# Reading a nanobody interface on glutathione S-transferase

The starting design is a 113-residue nanobody that sits against the C-terminal portion of its target, a glutathione S-transferase from unclassified Betaproteobacteria. All structures here are predictions, and every statement about binding is computed from them rather than measured.

Target sequence: MIDCYAWKTGNGRKAILMLAECGLPHRIIPIDLSKGEHKTPEYTKINPNQVIPAIIDHDVPGGPLTLFESGAILLYLADKSGKLLPAGARERGTCYQWMFWHSATFVPGVIALHLMAQGRIPREPAQEQAARARARVLYGMLETRLAGSVYLAGNDYCVADVMMAPMLTRRAWHGIDLADFPAVKRWYDAIVARPAAAEAFSDKPLK

Starting binder sequence: QVQLQESGGGLVQAGGSLRLSCAASGNLALFYSMGWYRQAPGKEREFVAAISDSGRTDYADSVKGRFTISRDNAKNTVYLQMNSLKPEDTAVYYCASDGEDYWGQGTQVTVSS

Modelled complex:
Amino acid sequence: MIDCYAWKTGNGRKAILMLAECGLPHRIIPIDLSKGEHKTPEYTKINPNQVIPAIIDHDVPGGPLTLFESGAILLYLADKSGKLLPAGARERGTCYQWMFWHSATFVPGVIALHLMAQGRIPREPAQEQAARARARVLYGMLETRLAGSVYLAGNDYCVADVMMAPMLTRRAWHGIDLADFPAVKRWYDAIVARPAAAEAFSDKPLK
Amino acid sequence: QVQLQESGGGLVQAGGSLRLSCAASGNLALFYSMGWYRQAPGKEREFVAAISDSGRTDYADSVKGRFTISRDNAKNTVYLQMNSLKPEDTAVYYCASDGEDYWGQGTQVTVSS
């Protein structure tokens, strides 16, 4: 049994999607960010960064394992289930490249737009314009990759795709119309159409 | 920046029907999701229905089977068809985008017994 602490954000949807794809026994434990449930002492013991997602896997030799960081969670689940982790060195290396690009390049490149949209920093016009221009460069990198590849790591759907696709639910904050990025759109639509994507890409509240 | 404007509210007898419309000033196709929420006096705003960019729909249990959400991206409009209305459906109904990022001003729906 895996407990998944999540909310329907770009990051929370990654964990929801991965658990549905893996077919592992799990439950989703909602953490309502609007009510500050991510900042309680109880949740802080699970994730010291006070963000979602996080998991507790109760089915591990040696006792329960608590993990945070969405990329680590996704890789852990891929390994445990034997699903969505490329076997070949080329595809696995490319998968890791795009997962780390997501966390180290994409998210830092768009985070100011998220904070502005959430009212957490001022919406300064010049800063917003520069961040939106950066977002278009980042989506262009995805477009170039996906114009020459079915999925991020090659011909097979893998954990890198699970990590990246849910963030596109926030494309309005990034100022992005997917019609401008046809390979990204084709790729995104294919992932959203998967049966395992139903809950992750639903806007029905978790509670 | 997108502006959302609801219309179609009004007074209706129990068992009746109304169709709400939500017109967007911006390009509706930019949004991953559009939805309807409602707030009765003295209560918290609650989810009613949502429709995703793939056409996938979700409903609150209290309205499932009675309400139908649809979107027409060419007309930049989202609809909520409300059938078999009950007095407990009385509320201000709000159209919202992408998990509540943009909100309309609301339209009153009143269902008399």

Numbering is sequential along each chain, and all mutations are in the binder. In CDR1, Leu30 rests on target Asp177, Phe31 on target Ala172, and Tyr32 against target Thr169, Phe201 and Asp203. Binder Asp53 (CDR2), Asp61 (framework) and Asp101 (CDR3) form salt bridges with target Arg171, Lys204 and Arg170, respectively. This design is the first running best.

## Variant 1

What happens with p.Ala29Ser, p.Leu30Glu and p.Asp101Tyr?

Computed binding is about level, so the starting design stays. Ser29 gains a hydrogen bond to target Asp177. Glu30 bonds through its backbone to target Arg171 but brings a like charge near that aspartate. Tyr101 still lies against target Trp173, without the aspartate's hydrogen bond or salt bridge. Gains and losses may cancel.

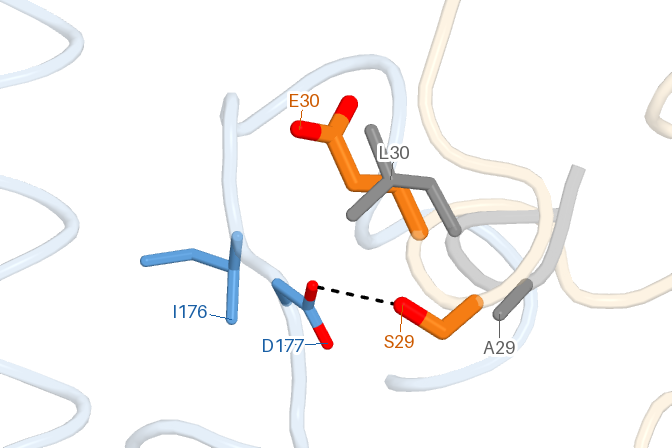
p.Leu30Glu and p.Ala29Ser beside target Ile176 and Asp177, with old side chains gray, new ones orange and target residues blue. Throughout, dashed lines are the polar contacts of just the one model drawn; the text counts only contacts that most of the models share.

## Variant 2

How does p.Leu30Glu fare with p.Tyr32Phe?

The pair underperforms badly in silico, and no reliable binding position emerges. Leu30's packing on target Asp177 and Tyr32's hydrogen bond to the target Phe201 backbone are both at stake, but blame cannot be assigned.

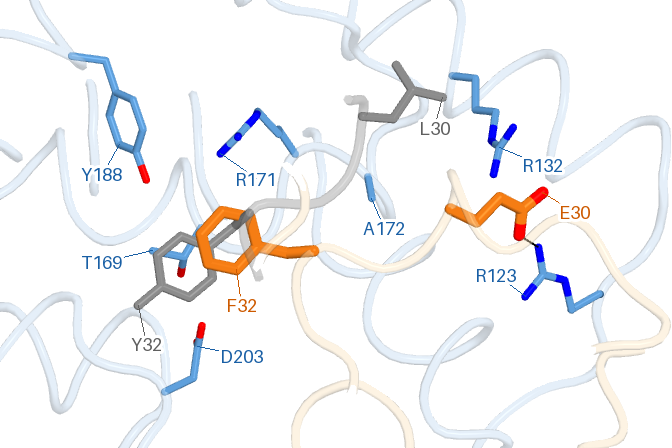
p.Tyr32Phe and p.Leu30Glu with target Thr169, Arg171, Ala172 and Asp203.

## Variant 3

What do p.Asp53Glu and p.Tyr59Lys do in CDR2?

Computed binding drops steeply, and the model cannot place the binder with confidence. The longer acid may fit target Arg171 poorly, although the change at Tyr59, whose backbone bonds to target Lys204, could also matter.

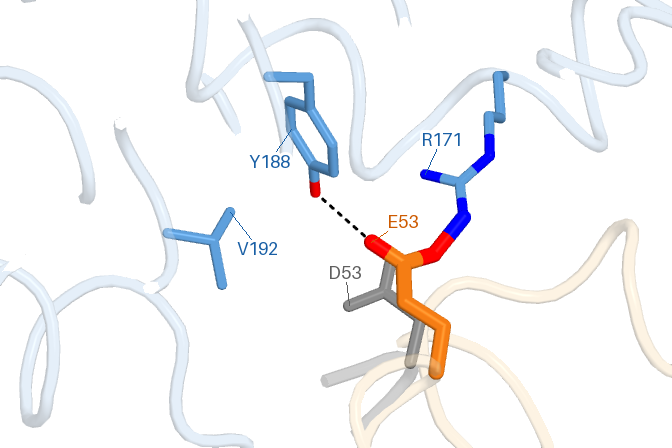
p.Asp53Glu near target Arg171, Tyr188 and Val192.

## Variant 4

What comes of combining p.Ala29Ser and p.Tyr32Phe?

This variant outperforms the start in silico and becomes the running best. Where alanine only grazed target Arg171, Ser29 bonds to it through the backbone and also hydrogen-bonds to target Asp177. Phe32 gives up the tyrosine's hydrogen bond, but its packing extends to target Arg13 and Ser202. A small polar side chain and a better-seated ring may both contribute.

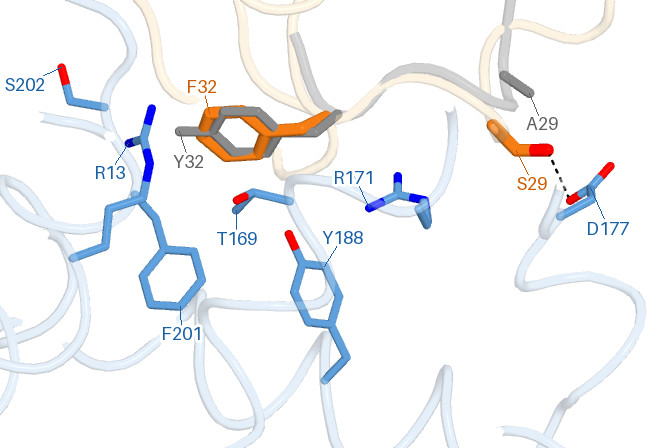
p.Tyr32Phe and p.Ala29Ser among target Arg13, Thr169, Arg171, Asp177 and Phe201.

## Variant 5

What is the effect of p.Asn27Phe in CDR1?

Computed binding goes down sharply, leaving no dependable pose. Asn27 hydrogen-bonds to target Asp177, which a phenyl ring cannot do. That lost bond or the added bulk probably explains the fall.

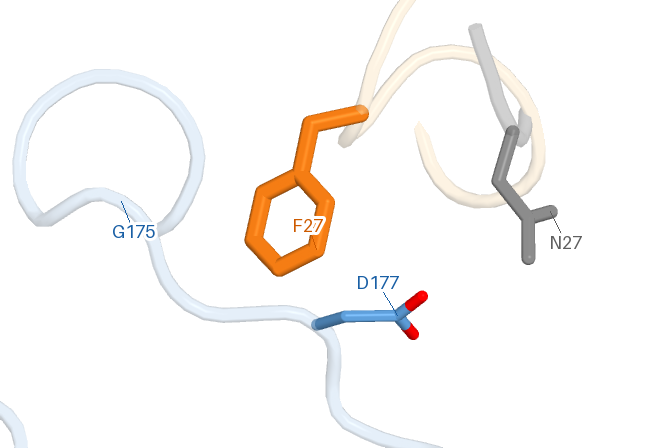
p.Asn27Phe, overlaid on the earlier pose, near target Gly175 and Asp177.

## Variant 6

How does CDR1 respond to p.Ser29Asp, p.Phe31Gly and p.Ser33Asn?

The variant heavily underperforms in silico, with its placement uncertain. Position 29 becomes acidic beside target Asp177, glycine removes the ring covering target Ala172, and Ser33's bond to target Asp203 may be disturbed. Any of these could hurt.

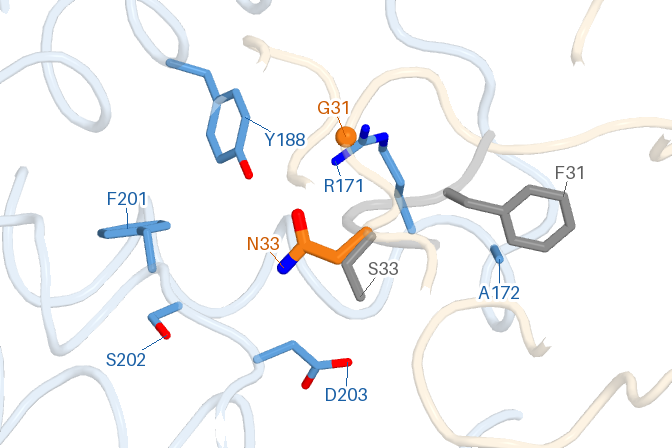
p.Ser33Asn and p.Phe31Gly, overlaid on the earlier pose, with target Ala172 and Asp203.

## Variant 7

What follows from p.Leu30Val, p.Phe32Leu and p.Asp58Glu?

Computed binding falls a long way, and no convincing complex forms. The swaps look conservative, yet they shorten the side chain on target Asp177, remove the ring on target Phe201 and lengthen the CDR2 acid bonded to target Ser202. Shape may matter as much as chemical class.

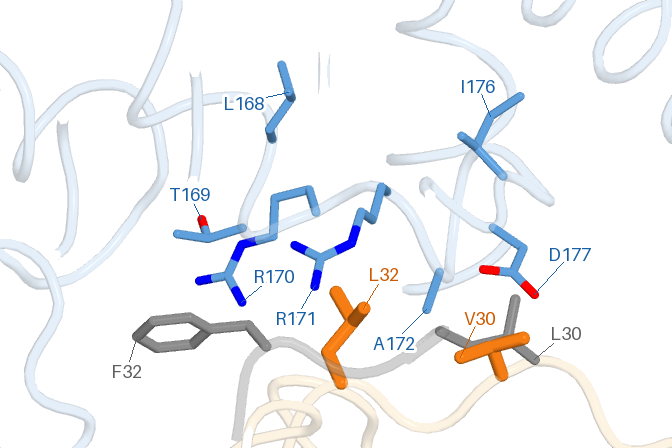
p.Phe32Leu and p.Leu30Val near target Thr169, Arg171 and Asp177.

## Variant 8

Where do p.Phe31Tyr and p.Gly99Leu leave the design?

It underperforms the running best in silico. Tyr31 still covers target Ala172 but loses the backbone bond to target Arg171. In CDR3, Leu99 leans on target Arg170, and glycine's backbone bond to target Asp203 disappears. The new packing apparently fails to repay those bonds.

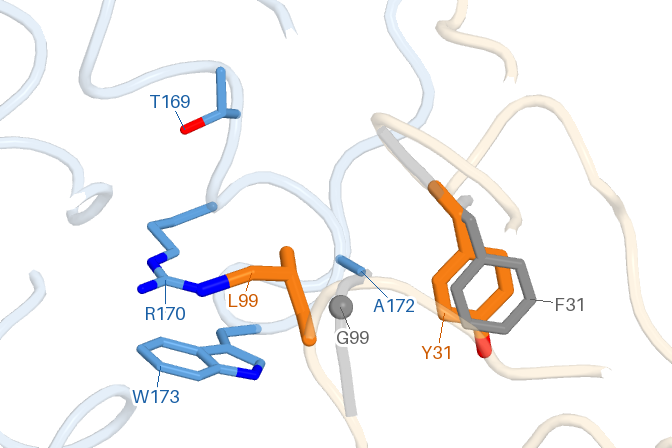
p.Gly99Leu and p.Phe31Tyr near target Arg170 and Ala172, with the old binder overlaid on the new pose.

## Variant 9

What results from p.Phe31Trp, p.Arg56Trp and p.Tyr59Gln?

Computed binding is far lower, and the pose is unresolved. Tryptophan may be too bulky over target Ala172, or a poor substitute for Arg56 in CDR2, which bonds to the target Val192 backbone. The part played by Gln59 is unknown.

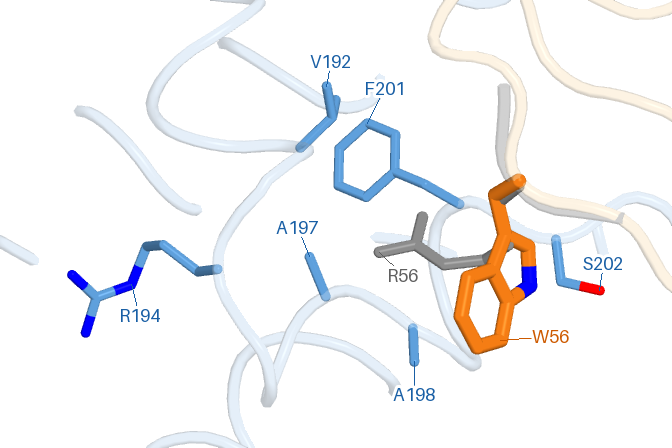
p.Arg56Trp, overlaid on the earlier pose, near target Val192, Ala197 and Ala198.

## Variant 10

How do p.Ser29His and p.Ser52Lys compare with the running best?

They underperform by a wide margin in silico, giving no trustworthy pose. Ser29 bonds to target Asp177, while Ser52 in CDR2 only brushes target Phe201. Either larger replacement might crowd the interface.

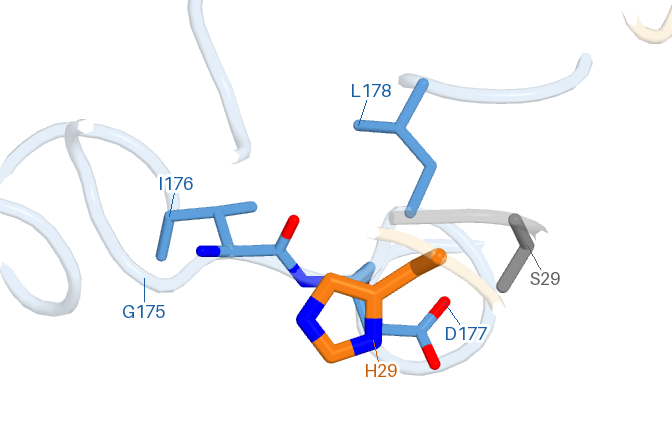
p.Ser29His, overlaid on the earlier pose, near target Ile176 and Asp177.

## Variant 11

What changes with p.Phe32Pro and p.Asp53Glu?

Computed binding goes down substantially. Pro32 touches target Thr169 and Arg171 but loses the ring's reach to target Arg13 and Phe201 through Asp203. Glu53 leaves target Arg171 and Tyr188 for a salt bridge with target Lys185, uncomfortably near target Asp189. Both anchors seem displaced.

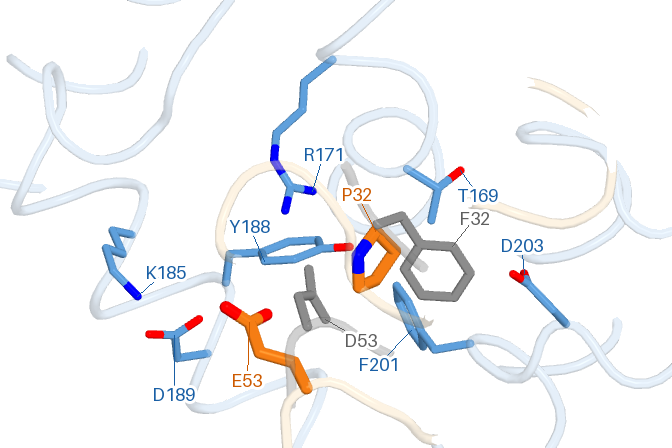
p.Phe32Pro and p.Asp53Glu with target Thr169, Arg171, Lys185 and Asp189.

## Variant 12

What does p.Leu30Glu do by itself?

It underperforms severely in silico. Leucine's packing on target Asp177 is gone, and the glutamate merely skims target Ala172. Binder Phe32 and Asp53 also lose packing on target Ser202 and Tyr188, respectively. In this background, charge repulsion plausibly unsettles the loop.

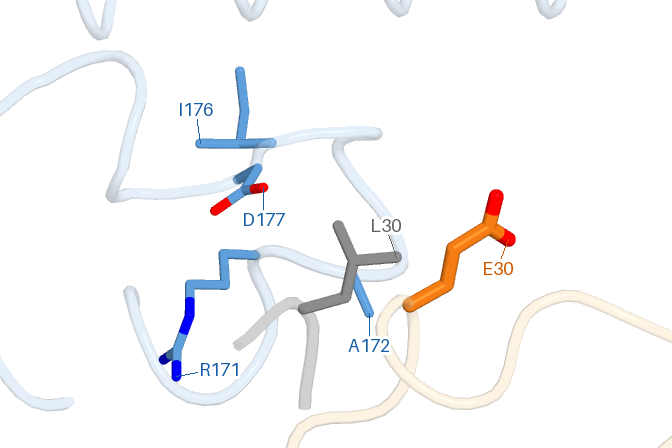
p.Leu30Glu near target Ala172 and Asp177.

## Variant 13

What happens when p.Phe32Tyr joins p.Asp98Tyr and p.Asp101His?

Computed binding plunges, and the binder finds no settled position. Tyr32 worked in the starting design, so suspicion falls on CDR3. There, a bulky ring replaces an acid lying close to target Arg170, and Asp101's salt bridge to that arginine is removed.

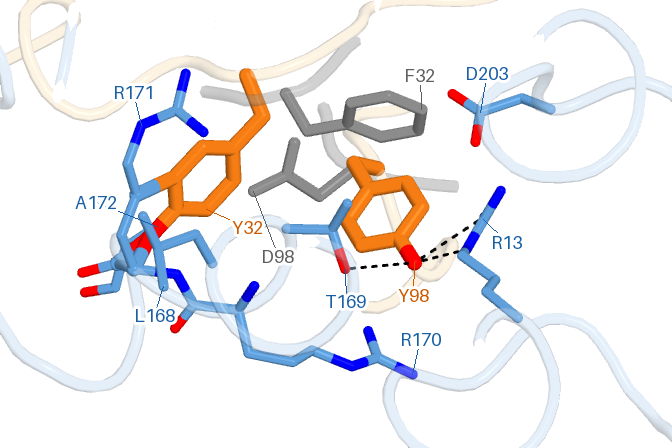
p.Phe32Tyr and p.Asp98Tyr among target Thr169, Arg170 and Asp203.

## Variant 14

How does the interface take p.Leu30Tyr and p.Phe32Trp?

Computed binding goes down. Tyr30 extends its packing from target Asp177 to Ile176, and Trp32 keeps the phenylalanine's partners while bonding to the target Thr169 backbone. These added contacts do not explain the decline.

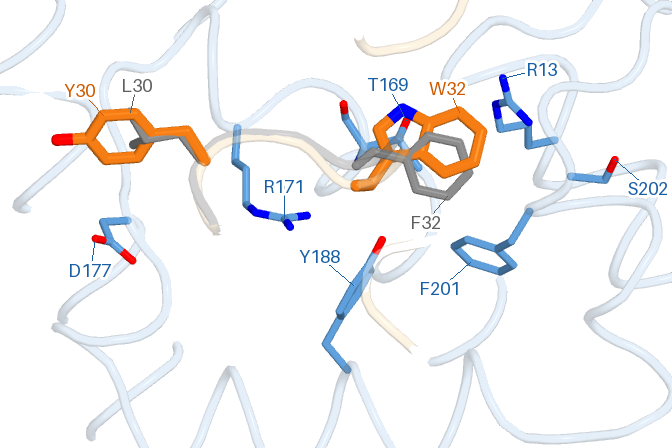
p.Phe32Trp and p.Leu30Tyr with target Thr169, Asp177 and Phe201.

## Variant 15

What is the result of p.Tyr59Arg in CDR2?

Computed binding goes up, and this variant becomes the running best. Tyr59 had a backbone bond to target Lys204, whereas Arg59 makes only glancing contact with it. The gain belongs to this mutation, but the contacts offer no reason for it.

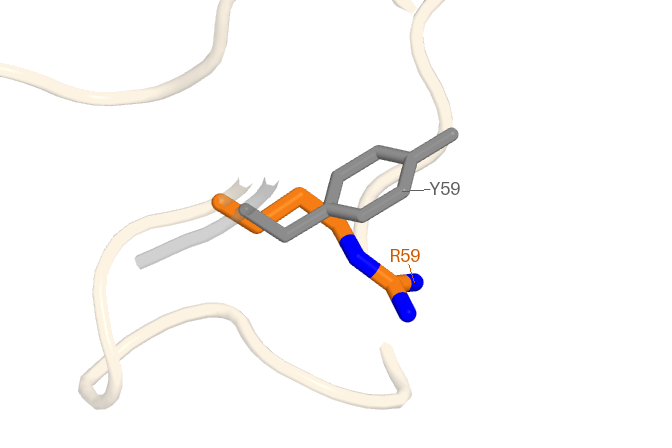
p.Tyr59Arg, with no target residue close enough to be drawn.

## Variant 16

How do p.Leu30Glu, p.Glu100Gly and p.Asp101Tyr fare together?

The trio outperforms the running best in silico and is carried forward. Tyr101 trades the salt bridge to target Arg170 for packing across target Ala117, Ala172 and Trp173, a largely nonpolar patch suited to a ring. Binder Arg56 gains a bond to the target Ala197 backbone. Position 100 has no steady contact before or after.

Glu30 rests on target Asp177 despite their like charges. It is tolerated only in variants that also carry Tyr101, which suggests compensation, though no variant isolates that tyrosine.

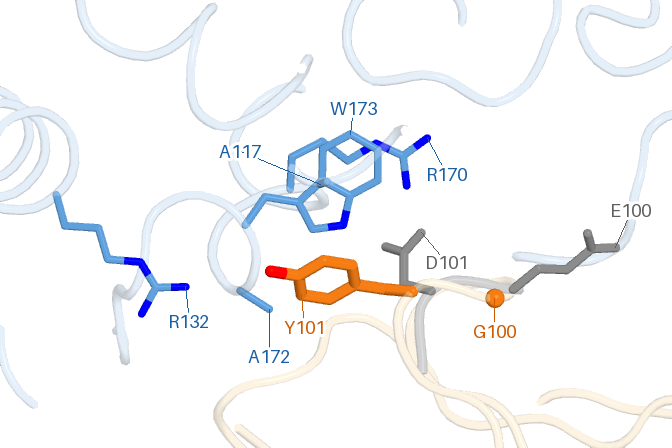
p.Asp101Tyr and p.Glu100Gly near target Ala117, Arg170, Ala172 and Trp173.

## Variant 17

What do p.Ser29Leu, p.Ser54Asn and p.Tyr101Phe bring?

This variant underperforms in silico. Leu29 keeps the backbone bond to target Arg171, Phe101 keeps the tyrosine's packing partners, and Asn54 in CDR2 settles more firmly on target Val192. Binder Arg56 loses its bond to target Ala197, but the contacts otherwise explain little.

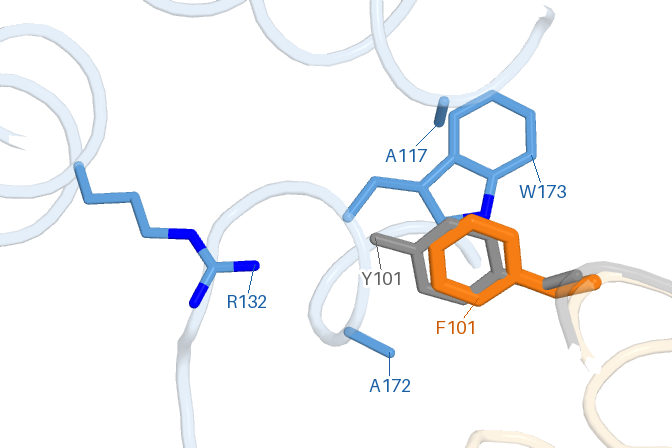
p.Tyr101Phe against target Ala117, Ala172 and Trp173.

## Variant 18

What comes of p.Phe32Asp, p.Ser52Thr and p.Asp58Ser?

Computed binding goes down drastically, and no credible pose remains. An acid replacing the ring beside target Asp203 is a likely cause. Branching at position 52 near target Phe201, or altering Asp58's contacts with target Ser202 and Lys204, may add to it.

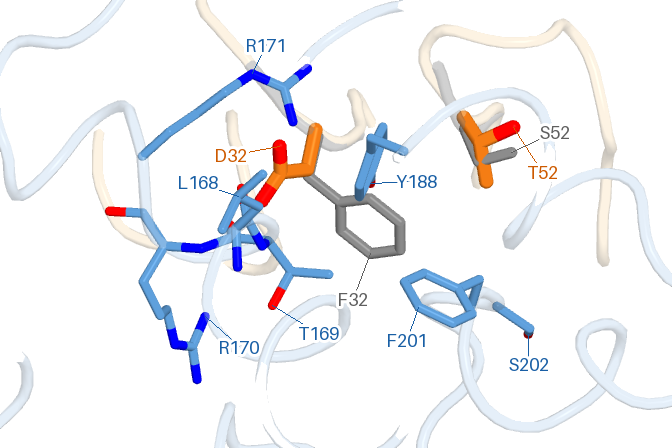
p.Phe32Asp and p.Ser52Thr, overlaid on the earlier pose, near target Thr169, Phe201 and Ser202.

## What this target wants from a binder

The overall best is variant 16, which carries p.Ala29Ser, p.Leu30Glu, p.Tyr32Phe, p.Tyr59Arg, p.Glu100Gly and p.Asp101Tyr. It far outperforms the start in silico, with a confidently predicted interface.

Final binder sequence: QVQLQESGGGLVQAGGSLRLSCAASGNLSEFFSMGWYRQAPGKEREFVAAISDSGRTDRADSVKGRFTISRDNAKNTVYLQMNSLKPEDTAVYYCASDGGYYWGQGTQVTVSS

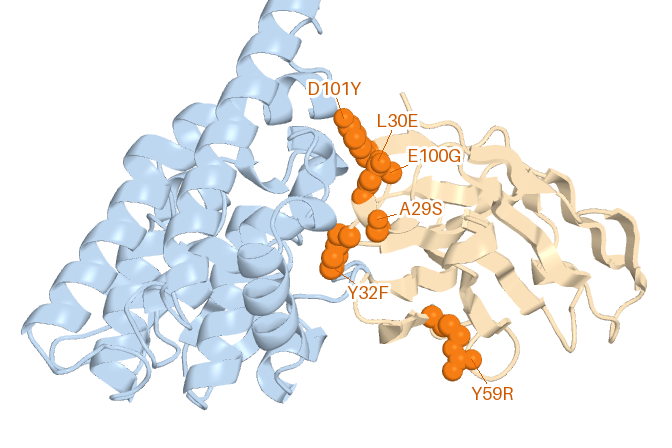
The final complex, with the target pale blue, the binder pale orange and side chains that differ from the start as orange spheres.

In CDR1, the predictions favor serine at 29, phenylalanine at 31 over target Ala172, and phenylalanine at 32 against target Arg13, Thr169 and Phe201 through Asp203. Binder Ser33 supplies a hydrogen bond to target Asp203.

In CDR2, they favor short acids at 53, for target Arg171 and Tyr188, and at 58, for target Ser202. Arginine suits 56, where it bonds to the backbone of target Val192, Arg194 and Ala197, and also 59, for unclear reasons. Framework Phe47 and Asp61 hold target Lys204 by packing and by charge. In CDR3, the favored combination has glycine at 99 for a backbone bond to target Asp203, and tyrosine at 101 on the target Trp173 patch.

The predictions argue against phenylalanine at binder position 27 and against Glu30 without its accompanying CDR3 changes. Variants with a nonaromatic residue at 32, a longer acid at 53 or a larger side chain than serine at 29 also do worse, though always alongside other mutations, so those warnings are less certain.